User: The target is a NadR/Ttd14 AAA domain-containing protein from Bacteroidota, possibly a single domain of it.

Target sequence: MMKKVVLTGPESSGKTVLAEKLAKHYQTVWVPEYAREYCKKHGNVDLTPMDFAHIAGGQLLLEDQMAKKANGLLICDTDLISTEVWADYFLDECPKWIMETNRTRYYDLFLLLAPDIPWIDDGIRNFNHIREEHFEKLRDGLKKRGVPFEIISGDFGERFQRAVKIIDWMLR

Starting nanobody: DVQLQESGGGLVQAGGSLRLSCAASGSFSFFAIAGWWRQAPGKEREFVARISRRGRTELADSVKGRFTISIDSAENTLALQMNRLKPEDTAVYYCFAWYFTEYWGQGTQVTVSS

The two are predicted to dock like this:
């Protein structure tokens, strides 16, 4: 019936821009990352388990609401696998119900965005080793769960073209 | 915007100790991860130590048992206590912190003479 595609990846990987472009291309809707709005409202907040509960619940609610508006395809900017990785970074643990929900929530395809968008070369700093670690944790999590995923790399144009090819194949 | 500034570097004889400090324009208890990397002349930057917001620490094998990482909430500083220093520890030491993006200091030189 309706197909769900999740964009996942570390921060500054272009997930949101790509999600919006894909939704426009397929004349459908996309689900924004709820954590972005949540963290904007709360600023530089010391994130607690309750914050992660709100983030996870808000993401699922928003996904279900946008699914009602989708045109046969729903583009999701993140999911709870990413929330699980974030929880480990901030809490050194993950709330059990988030892990359990991740086991039961179904998606047709994951597009994992690589952290290789060119970004610097003006200085000695700005090494993105956390972004690379985050990418590896997401990839390993997808592999361990056995969900279908494809890695998306290259510049913004290449990422869009590759994503369209993969989604077109999925929709056959 | 976050700025990090290291201090406490210098020249020390082998077997000696140094304590590096890193000050931030924001609170260190806010960052999810904070830590230290180092770069010796002609080598790539390498991991030294990191501490999570909840206090979980991780140290490189080459410094375990000699170095200790901590956050002093009262002083709002990240510290690296370096004991039993070896000439191989000679490097520029960089403070880093992470909250959705990485922040790096300018670095402080540590030189260990034999």
């Amino acid at each position: 019936m309706m197909k769900k595609v999740v964009l996942t990846g570390p921060e500054s990987s272009g997930k949101t821009v790509l999600a919006e472009k894909l939704a426009k291309h397929y004349q459908t809707v996309w689900v924004p990352e709820y954590a972005r709005e949540y963290c904007k409202k709360h600023g530089n907040v010391d994130l607690t388990p309750m914050d992660f509960a709100h983030i996870a619940g808000g993401q699922l609610l928003l996904e279900d609401q946008m699914a009602k508006k989708a045109n046969g395809l729903l583009i999701c900017d993140t999911d709870l696998i990413s929330t699980e990785v974030w929880a480990d970074y901030f809490l050194d643990e993950c709330p059990k119900w988030i892990m359990e929900t991740n086991r039961t929530r179904y998606y047709d395809l994951f597009l994992l965005l690589a952290p290789d968008i060119p970004w610097i070369d003006d200085g000695i700093r700005n090494f993105n080793h956390i972004r690379e670690e985050h990418f590896e944790k997401l990839r390993d999590g997808l592999k361990k769960r056995g969900v279908p995923f494809e890695i998306i790399s290259g510049d913004f144009g290449e990422r869009f073209q590759r994503a369209v090819k993969i989604i077109d194949w999925m929709l056959r | 915007d976050v700025q990090l500034q290291e201090s406490g570097g210098g020249l020390v004889q082998a077997g000696g100790s140094l304590r590096l400090s890193c000050a931030a324009s924001g609170s260190f208890s806010f960052f999810a991860i904070a830590g230290w990397w180092r770069q010796a002349p002609g080598k790539e930057r390498e991991f030294v130590a990191r501490i999570s917001r909840r206090g979980r620490t991780e140290l490189a094998d080459s410094v375990k048992g000699r170095f200790t990482i901590s956050i002093d909430s009262a002083e709002n500083t990240l510290a690296l206590q370096m004991n039993r220093l070896k000439p191989e520890d000679t490097a520029v030491y960089y403070c880093f912190a992470w909250y959705f993006t990485e922040y790096w200091g300018q670095g402080t030189q540590v030189t260990v003479s034999s």

Where does the nanobody sit?

Reply: Its site combines the target's helical aromatics W86, Y89 and F90, loops bearing the acids D46 and D92, and a stretch around H129 and I130. The binder's CDR3 meets the aromatics, while CDR2 arginines pair with the acids. Numbering is sequential along each chain, not an antibody scheme. All structures and binding effects here are computed, reflecting how a prediction model rates the interface rather than any measurement.

User: What does R54Q do in the binder's CDR2?

Reply: R54Q underperforms the starting design in silico. R54 lies against target L91 and D92, and the glutamine variant cannot be placed reliably. Losing a positive charge beside an acid is a plausible cause.

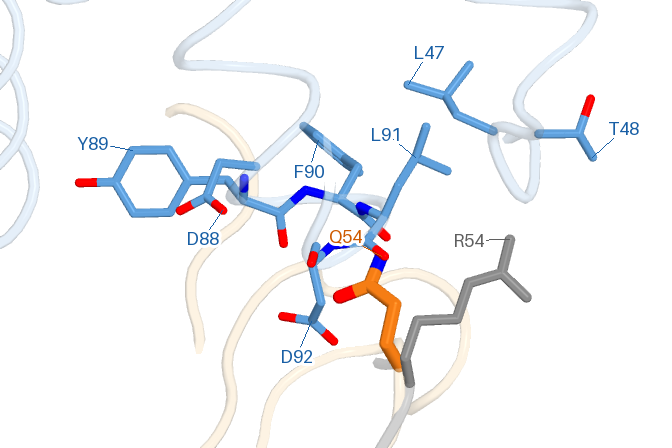
R54Q overlaid on the earlier pose near L91 and D92, with the old side chain gray, the new one orange and target residues blue. In every panel, a dashed line is a polar contact in that particular model; a bond that most other predictions lack is treated as absent in the text.

User: And F30L, in CDR1?

Reply: Predicted binding is essentially unchanged, so the start remains the running best. Phenylalanine touches target N44 and V45, while leucine keeps only V45, suggesting that the ring adds little.

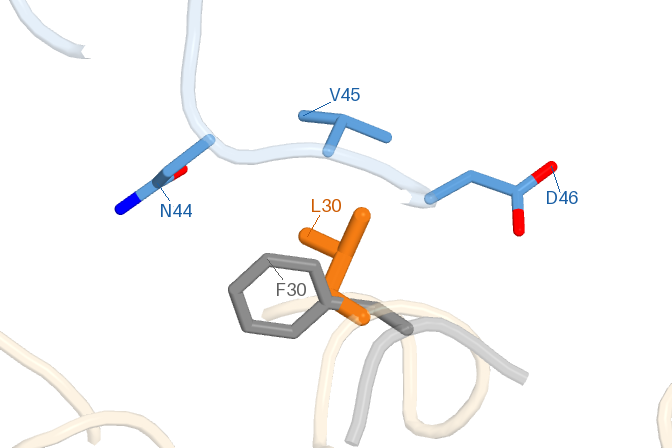
F30L beside target N44, V45 and D46.

User: What about R53L+Y99F+T101S?

Reply: This variant is inferior by the score. It removes the CDR2 arginine's salt bridge to target D46, and trims CDR3 residues lying against target F90 and near E11. No dependable pose emerges, and the blame cannot be divided among the edits.

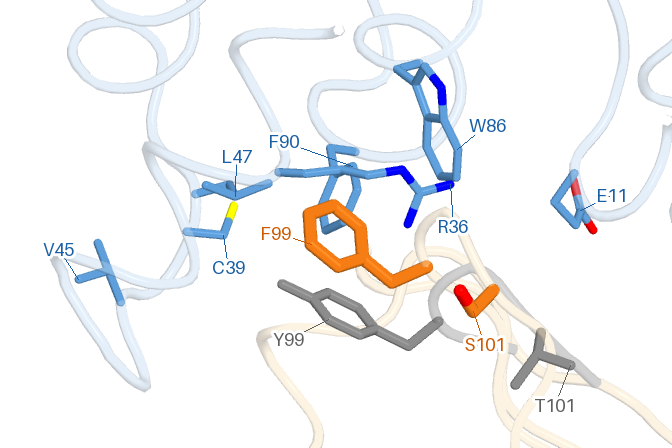
Y99F+T101S near target E11, C39 and F90.

User: How does R53K fare?

Reply: R53K outperforms the start in silico and becomes the running best. Lysine keeps the salt bridge to target D46, giving up arginine's packing there and its hydrogen bond to the L47 backbone. Binder F100 now reaches target L47, so the slimmer cation may leave it more room.

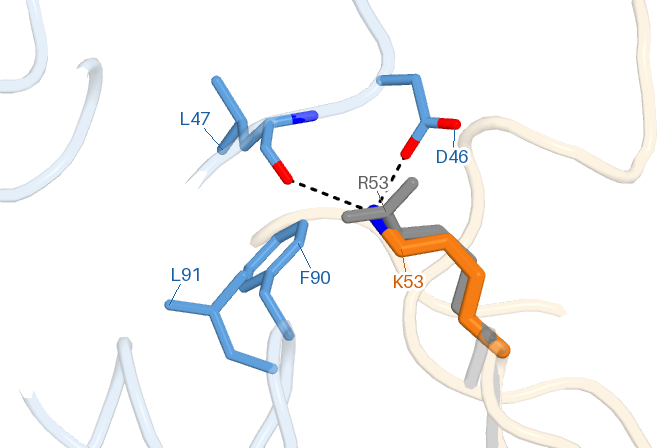
R53K beside target D46, L47 and F90.

User: What happens with F100R in CDR3?

Reply: Predicted binding is weaker. F100 nestles against target L47, W86 and F90, whereas the arginine variant has no trustworthy placement. That hydrophobic patch probably accommodates a charge poorly.

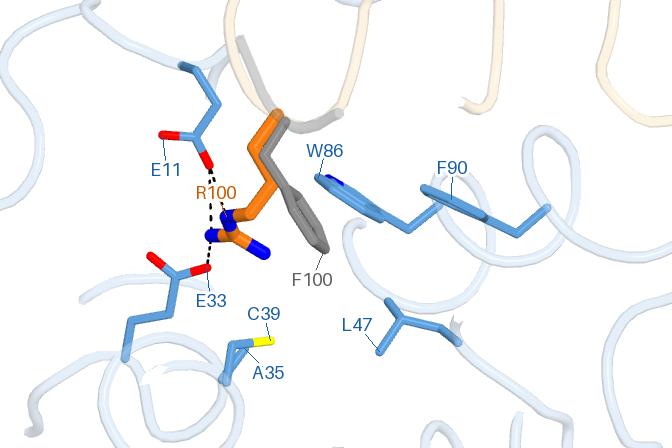
F100R among target L47, W86 and F90.

User: And S52G in CDR2?

Reply: S52G is superior by the score and joins R53K in the running best. Serine's hydrogen bond to target D92 goes, but the binder's G55 backbone bonds to D92 instead, and binder R56 bonds to the target's D88 backbone. Glycine may let the loop settle differently, apparently outweighing the loss of F100's contact with target L47 and the approach of binder R50 to the like-charged target K137.

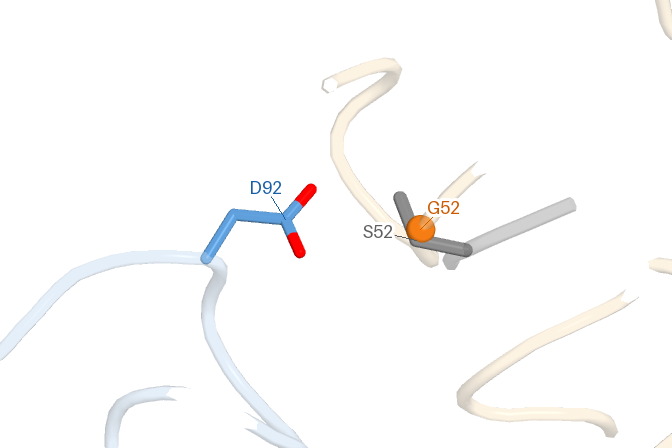
S52G next to target D92.

User: What does E102D do in CDR3?

Reply: It underperforms in silico. Glutamate rests against target N128, H129 and I130, hydrogen-bonding to the backbone of the latter two. Aspartate, one carbon shorter, only grazes this stretch and seems to lack the reach in this pose. Binder W104 also loses target H129.

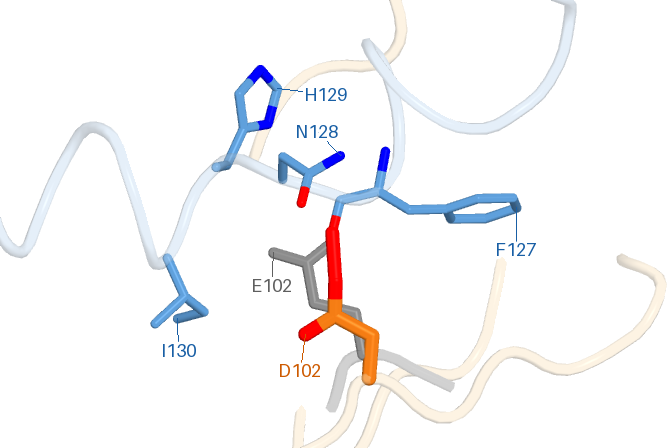
E102D near target N128, H129 and I130.

User: How about F30A+W98L+E102D?

Reply: Predicted binding is stronger, and all three edits carry forward. The binder shifts its pose. A30 touches target N44, V45 and D46, where F30 reached only V45. In CDR3, L98 keeps target W86 but gives up tryptophan's contacts with Y89, F90 and I130, while binder A32 picks up Y89, and I33 and W37 pick up I130. D102 trades the backbone bonds for a hydrogen bond to target N128 and a salt bridge to R131. Since E102D alone is unfavorable, its effect may depend on the pose, but no single edit can take the credit.

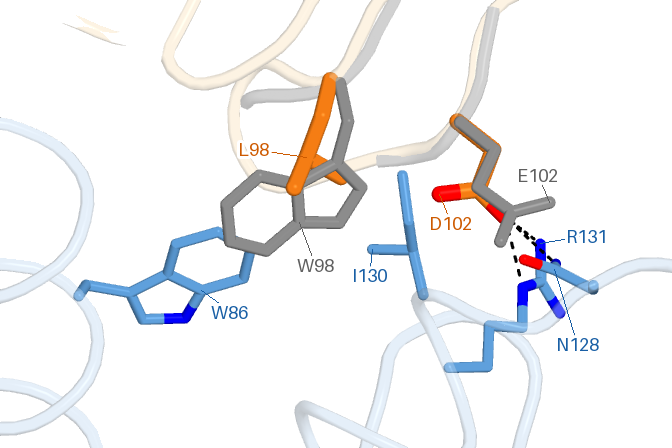
W98L+E102D near target W86, N128, I130 and R131, with the old binder overlaid on the new pose.

User: What does T101R do in that loop?

Reply: T101R is far inferior by the score. Threonine touches and hydrogen-bonds to target E11. Arginine could in principle pair with that acid, yet the variant finds no convincing pose, perhaps because the side chain is too long.

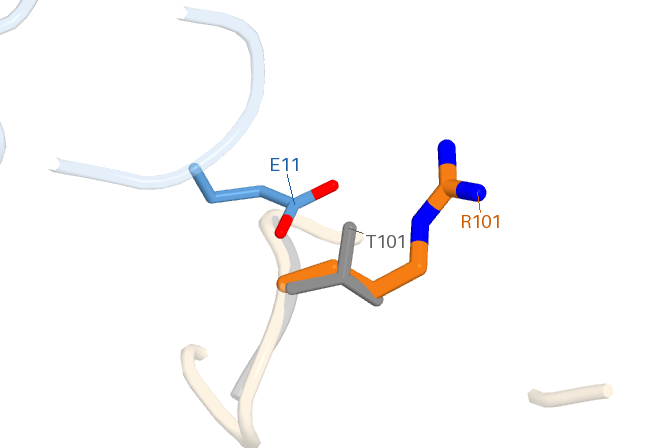
T101R overlaid on the earlier pose beside target E11.

User: And F96Y, at the base of CDR3?

Reply: F96Y outperforms the running best in silico and is kept. Both rings lie against target I130. Elsewhere, binder F100 gains target I55 and L98 gains E11, while T101 loses its packing against E11 and D102 its bridge to target R131. The added hydroxyl shows no bond to the target, so its own contacts do not explain the gain.

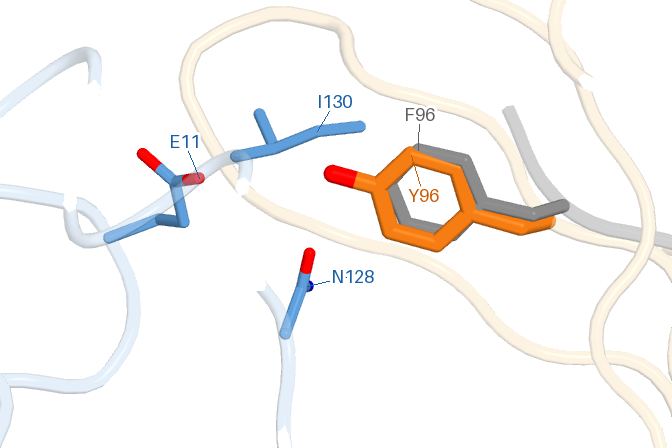
F96Y near target E11, N128 and I130.

User: How does T101R fare with Y96 present?

Reply: Predicted binding is again much weaker. T101 now only brushes target E11, S12 and W86, yet arginine still leaves the complex without a reliable arrangement. This points toward limited space more than a lost hydrogen bond.

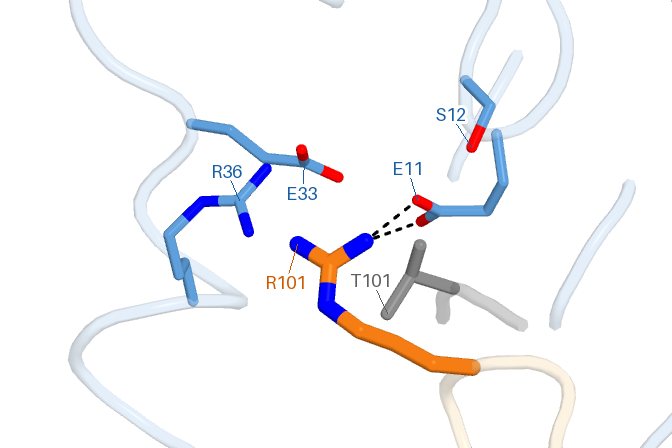
T101R near target E11, S12, E33 and R36.

User: What about S29G+Y99W+D102N?

Reply: The variant underperforms heavily in silico. Position 29, in CDR1, skims target D46 either way. Tryptophan at 99 gains target G43 but loses L47 and tyrosine's hydrogen bond to the V45 backbone. N102 bonds to target E11, where D102 bonded to S12. Losing the tyrosine's bond may matter, though no edit is isolated.

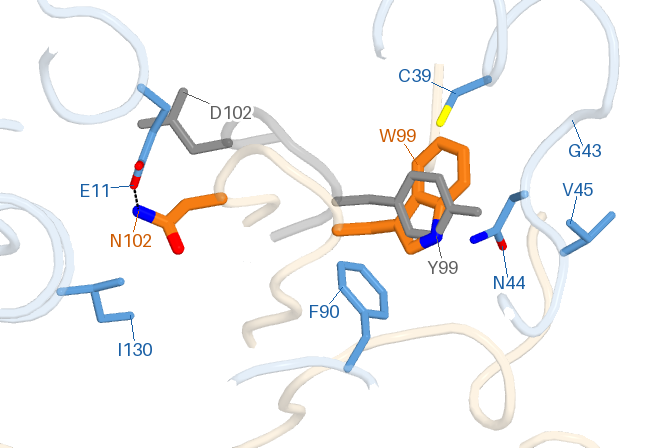
Y99W+D102N near target E11, G43, V45 and F90.

User: And L98Y?

Reply: By the score, L98Y is greatly inferior. Leucine fits against target E11 and W86, and with tyrosine the placement becomes uncertain. The earlier pose accommodates tryptophan here, so any intolerance of large rings probably belongs to the shifted one.

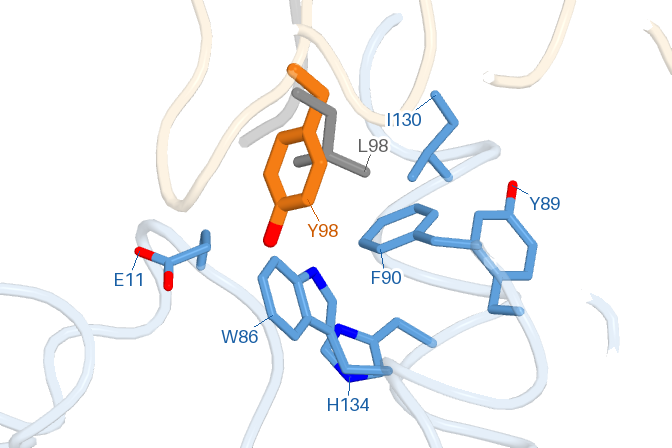
L98Y among target E11, W86, Y89 and I130.

User: What does T57I do in CDR2?

Reply: It comes out about level in silico and is not kept. Neither side chain makes a lasting contact with the target. Binder W37 and R50 gain target H129, and binder V2 loses N44, with little net effect.

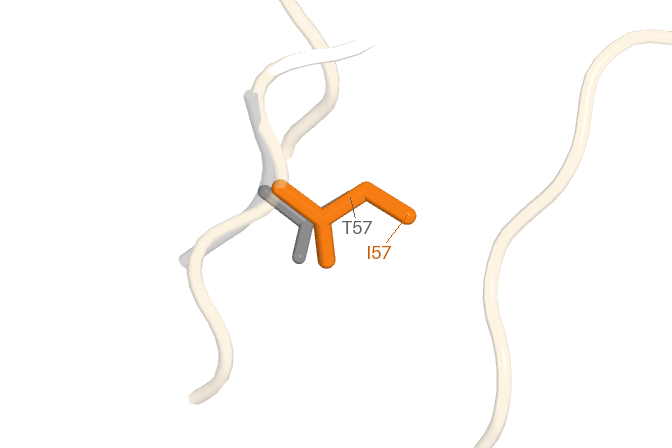
T57I, with no target residue close enough to draw.

User: How about T101G?

Reply: T101G makes predicted binding weaker. Glycine still skims target E11 and W86, though no longer S12, and binder L98 and D102 stop packing against E11. Threonine may help hold the loop in shape despite touching so little itself.

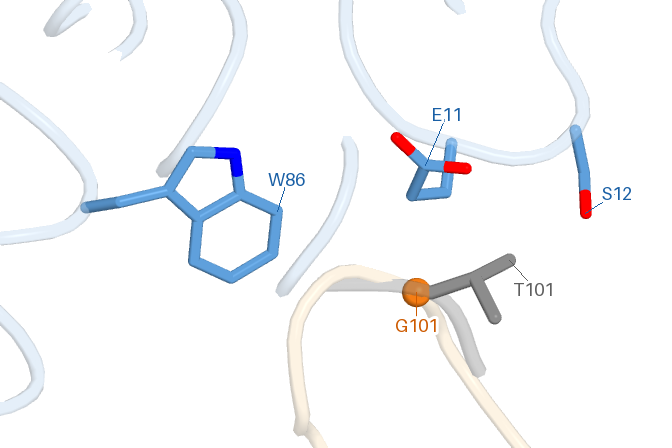
T101G near target E11, S12 and W86.

User: And Y96F+T101K+D102E?

Reply: This combination is inferior by a wide margin in the score, and has no credible pose. It alters Y96 against target I130, T101 near E11, and D102, which bonds to S12. Undoing F96Y and placing another long cation at 101 are both suspects, but their shares are unknown.

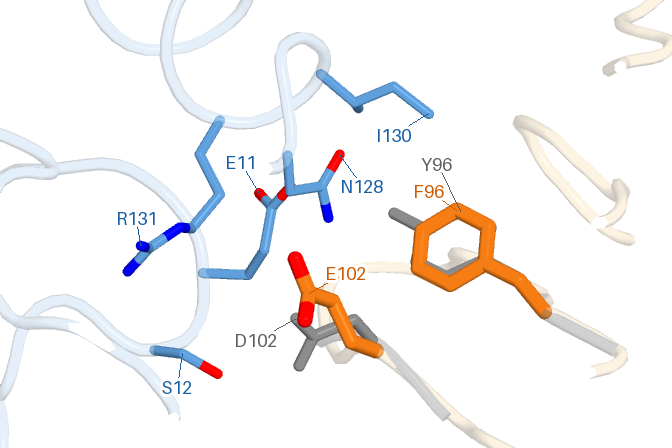
Y96F+D102E overlaid on the earlier pose near target E11, S12 and I130.

User: What happens with I33V+R50K+Y99L?

Reply: Predicted binding is far weaker. In CDR1, V33 keeps target Y89 but loses I130. In CDR2, K50 preserves the salt bridge to target E133 and adds contacts with H129 and I130. L99 loses target L47 and the V45 backbone bond, as W99 does, which is suggestive without isolating the cause.

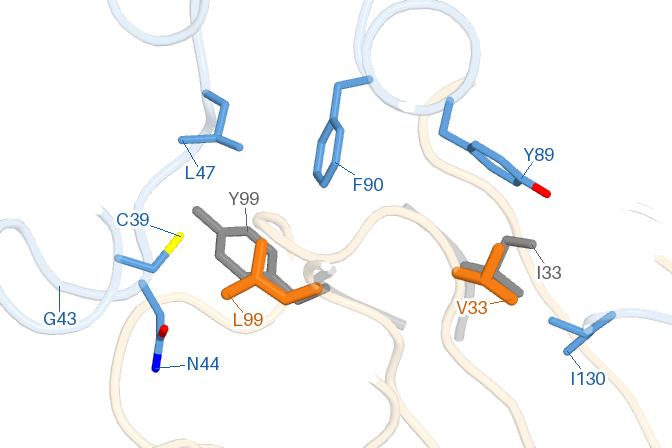
I33V+Y99L near target L47, Y89, F90 and I130.

User: Which design is best overall?

Reply: It is F30A+S52G+R53K+F96Y+W98L+E102D, which far outperforms the start in silico and has a confidently predicted interface.

Its sequence: DVQLQESGGGLVQAGGSLRLSCAASGSFSAFAIAGWWRQAPGKEREFVARIGKRGRTELADSVKGRFTISIDSAENTLALQMNRLKPEDTAVYYCYALYFTDYWGQGTQVTVSS

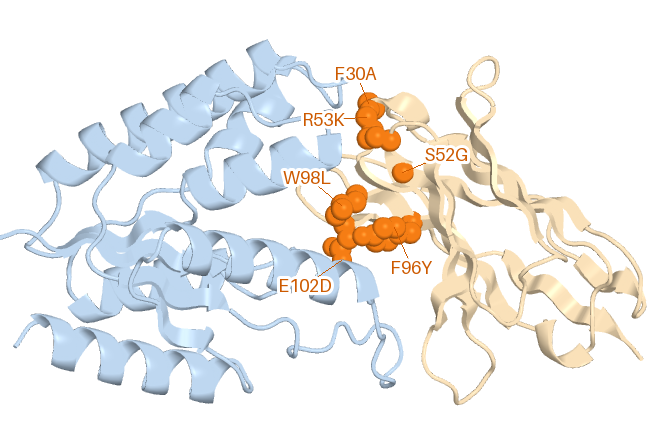
The final complex, with the target pale blue, the binder pale orange and side chains that differ from the start as orange spheres.

User: What does this target want from a binder?

Reply: The predictions favor an aromatic CDR3 core flanked by positive CDR2 side chains. Binder F100 fills a hydrophobic patch including target L47, I55, W86 and F90. Y99 combines packing with a bond to the target's V45 backbone, while Y96, I33 and W37 cover target I130. Binder R50, K53 and R54 pair with target E133, D46 and D92, respectively.

Around these, the predictions favor glycine at binder position 52, threonine at 101, and the smaller A30, L98 and D102 as a set. They disfavor glutamine at 54, arginine at 100, arginine or glycine at 101, and tyrosine at 98 in the shifted pose. Replacing Y99 also looks risky, although that evidence comes only from combined edits.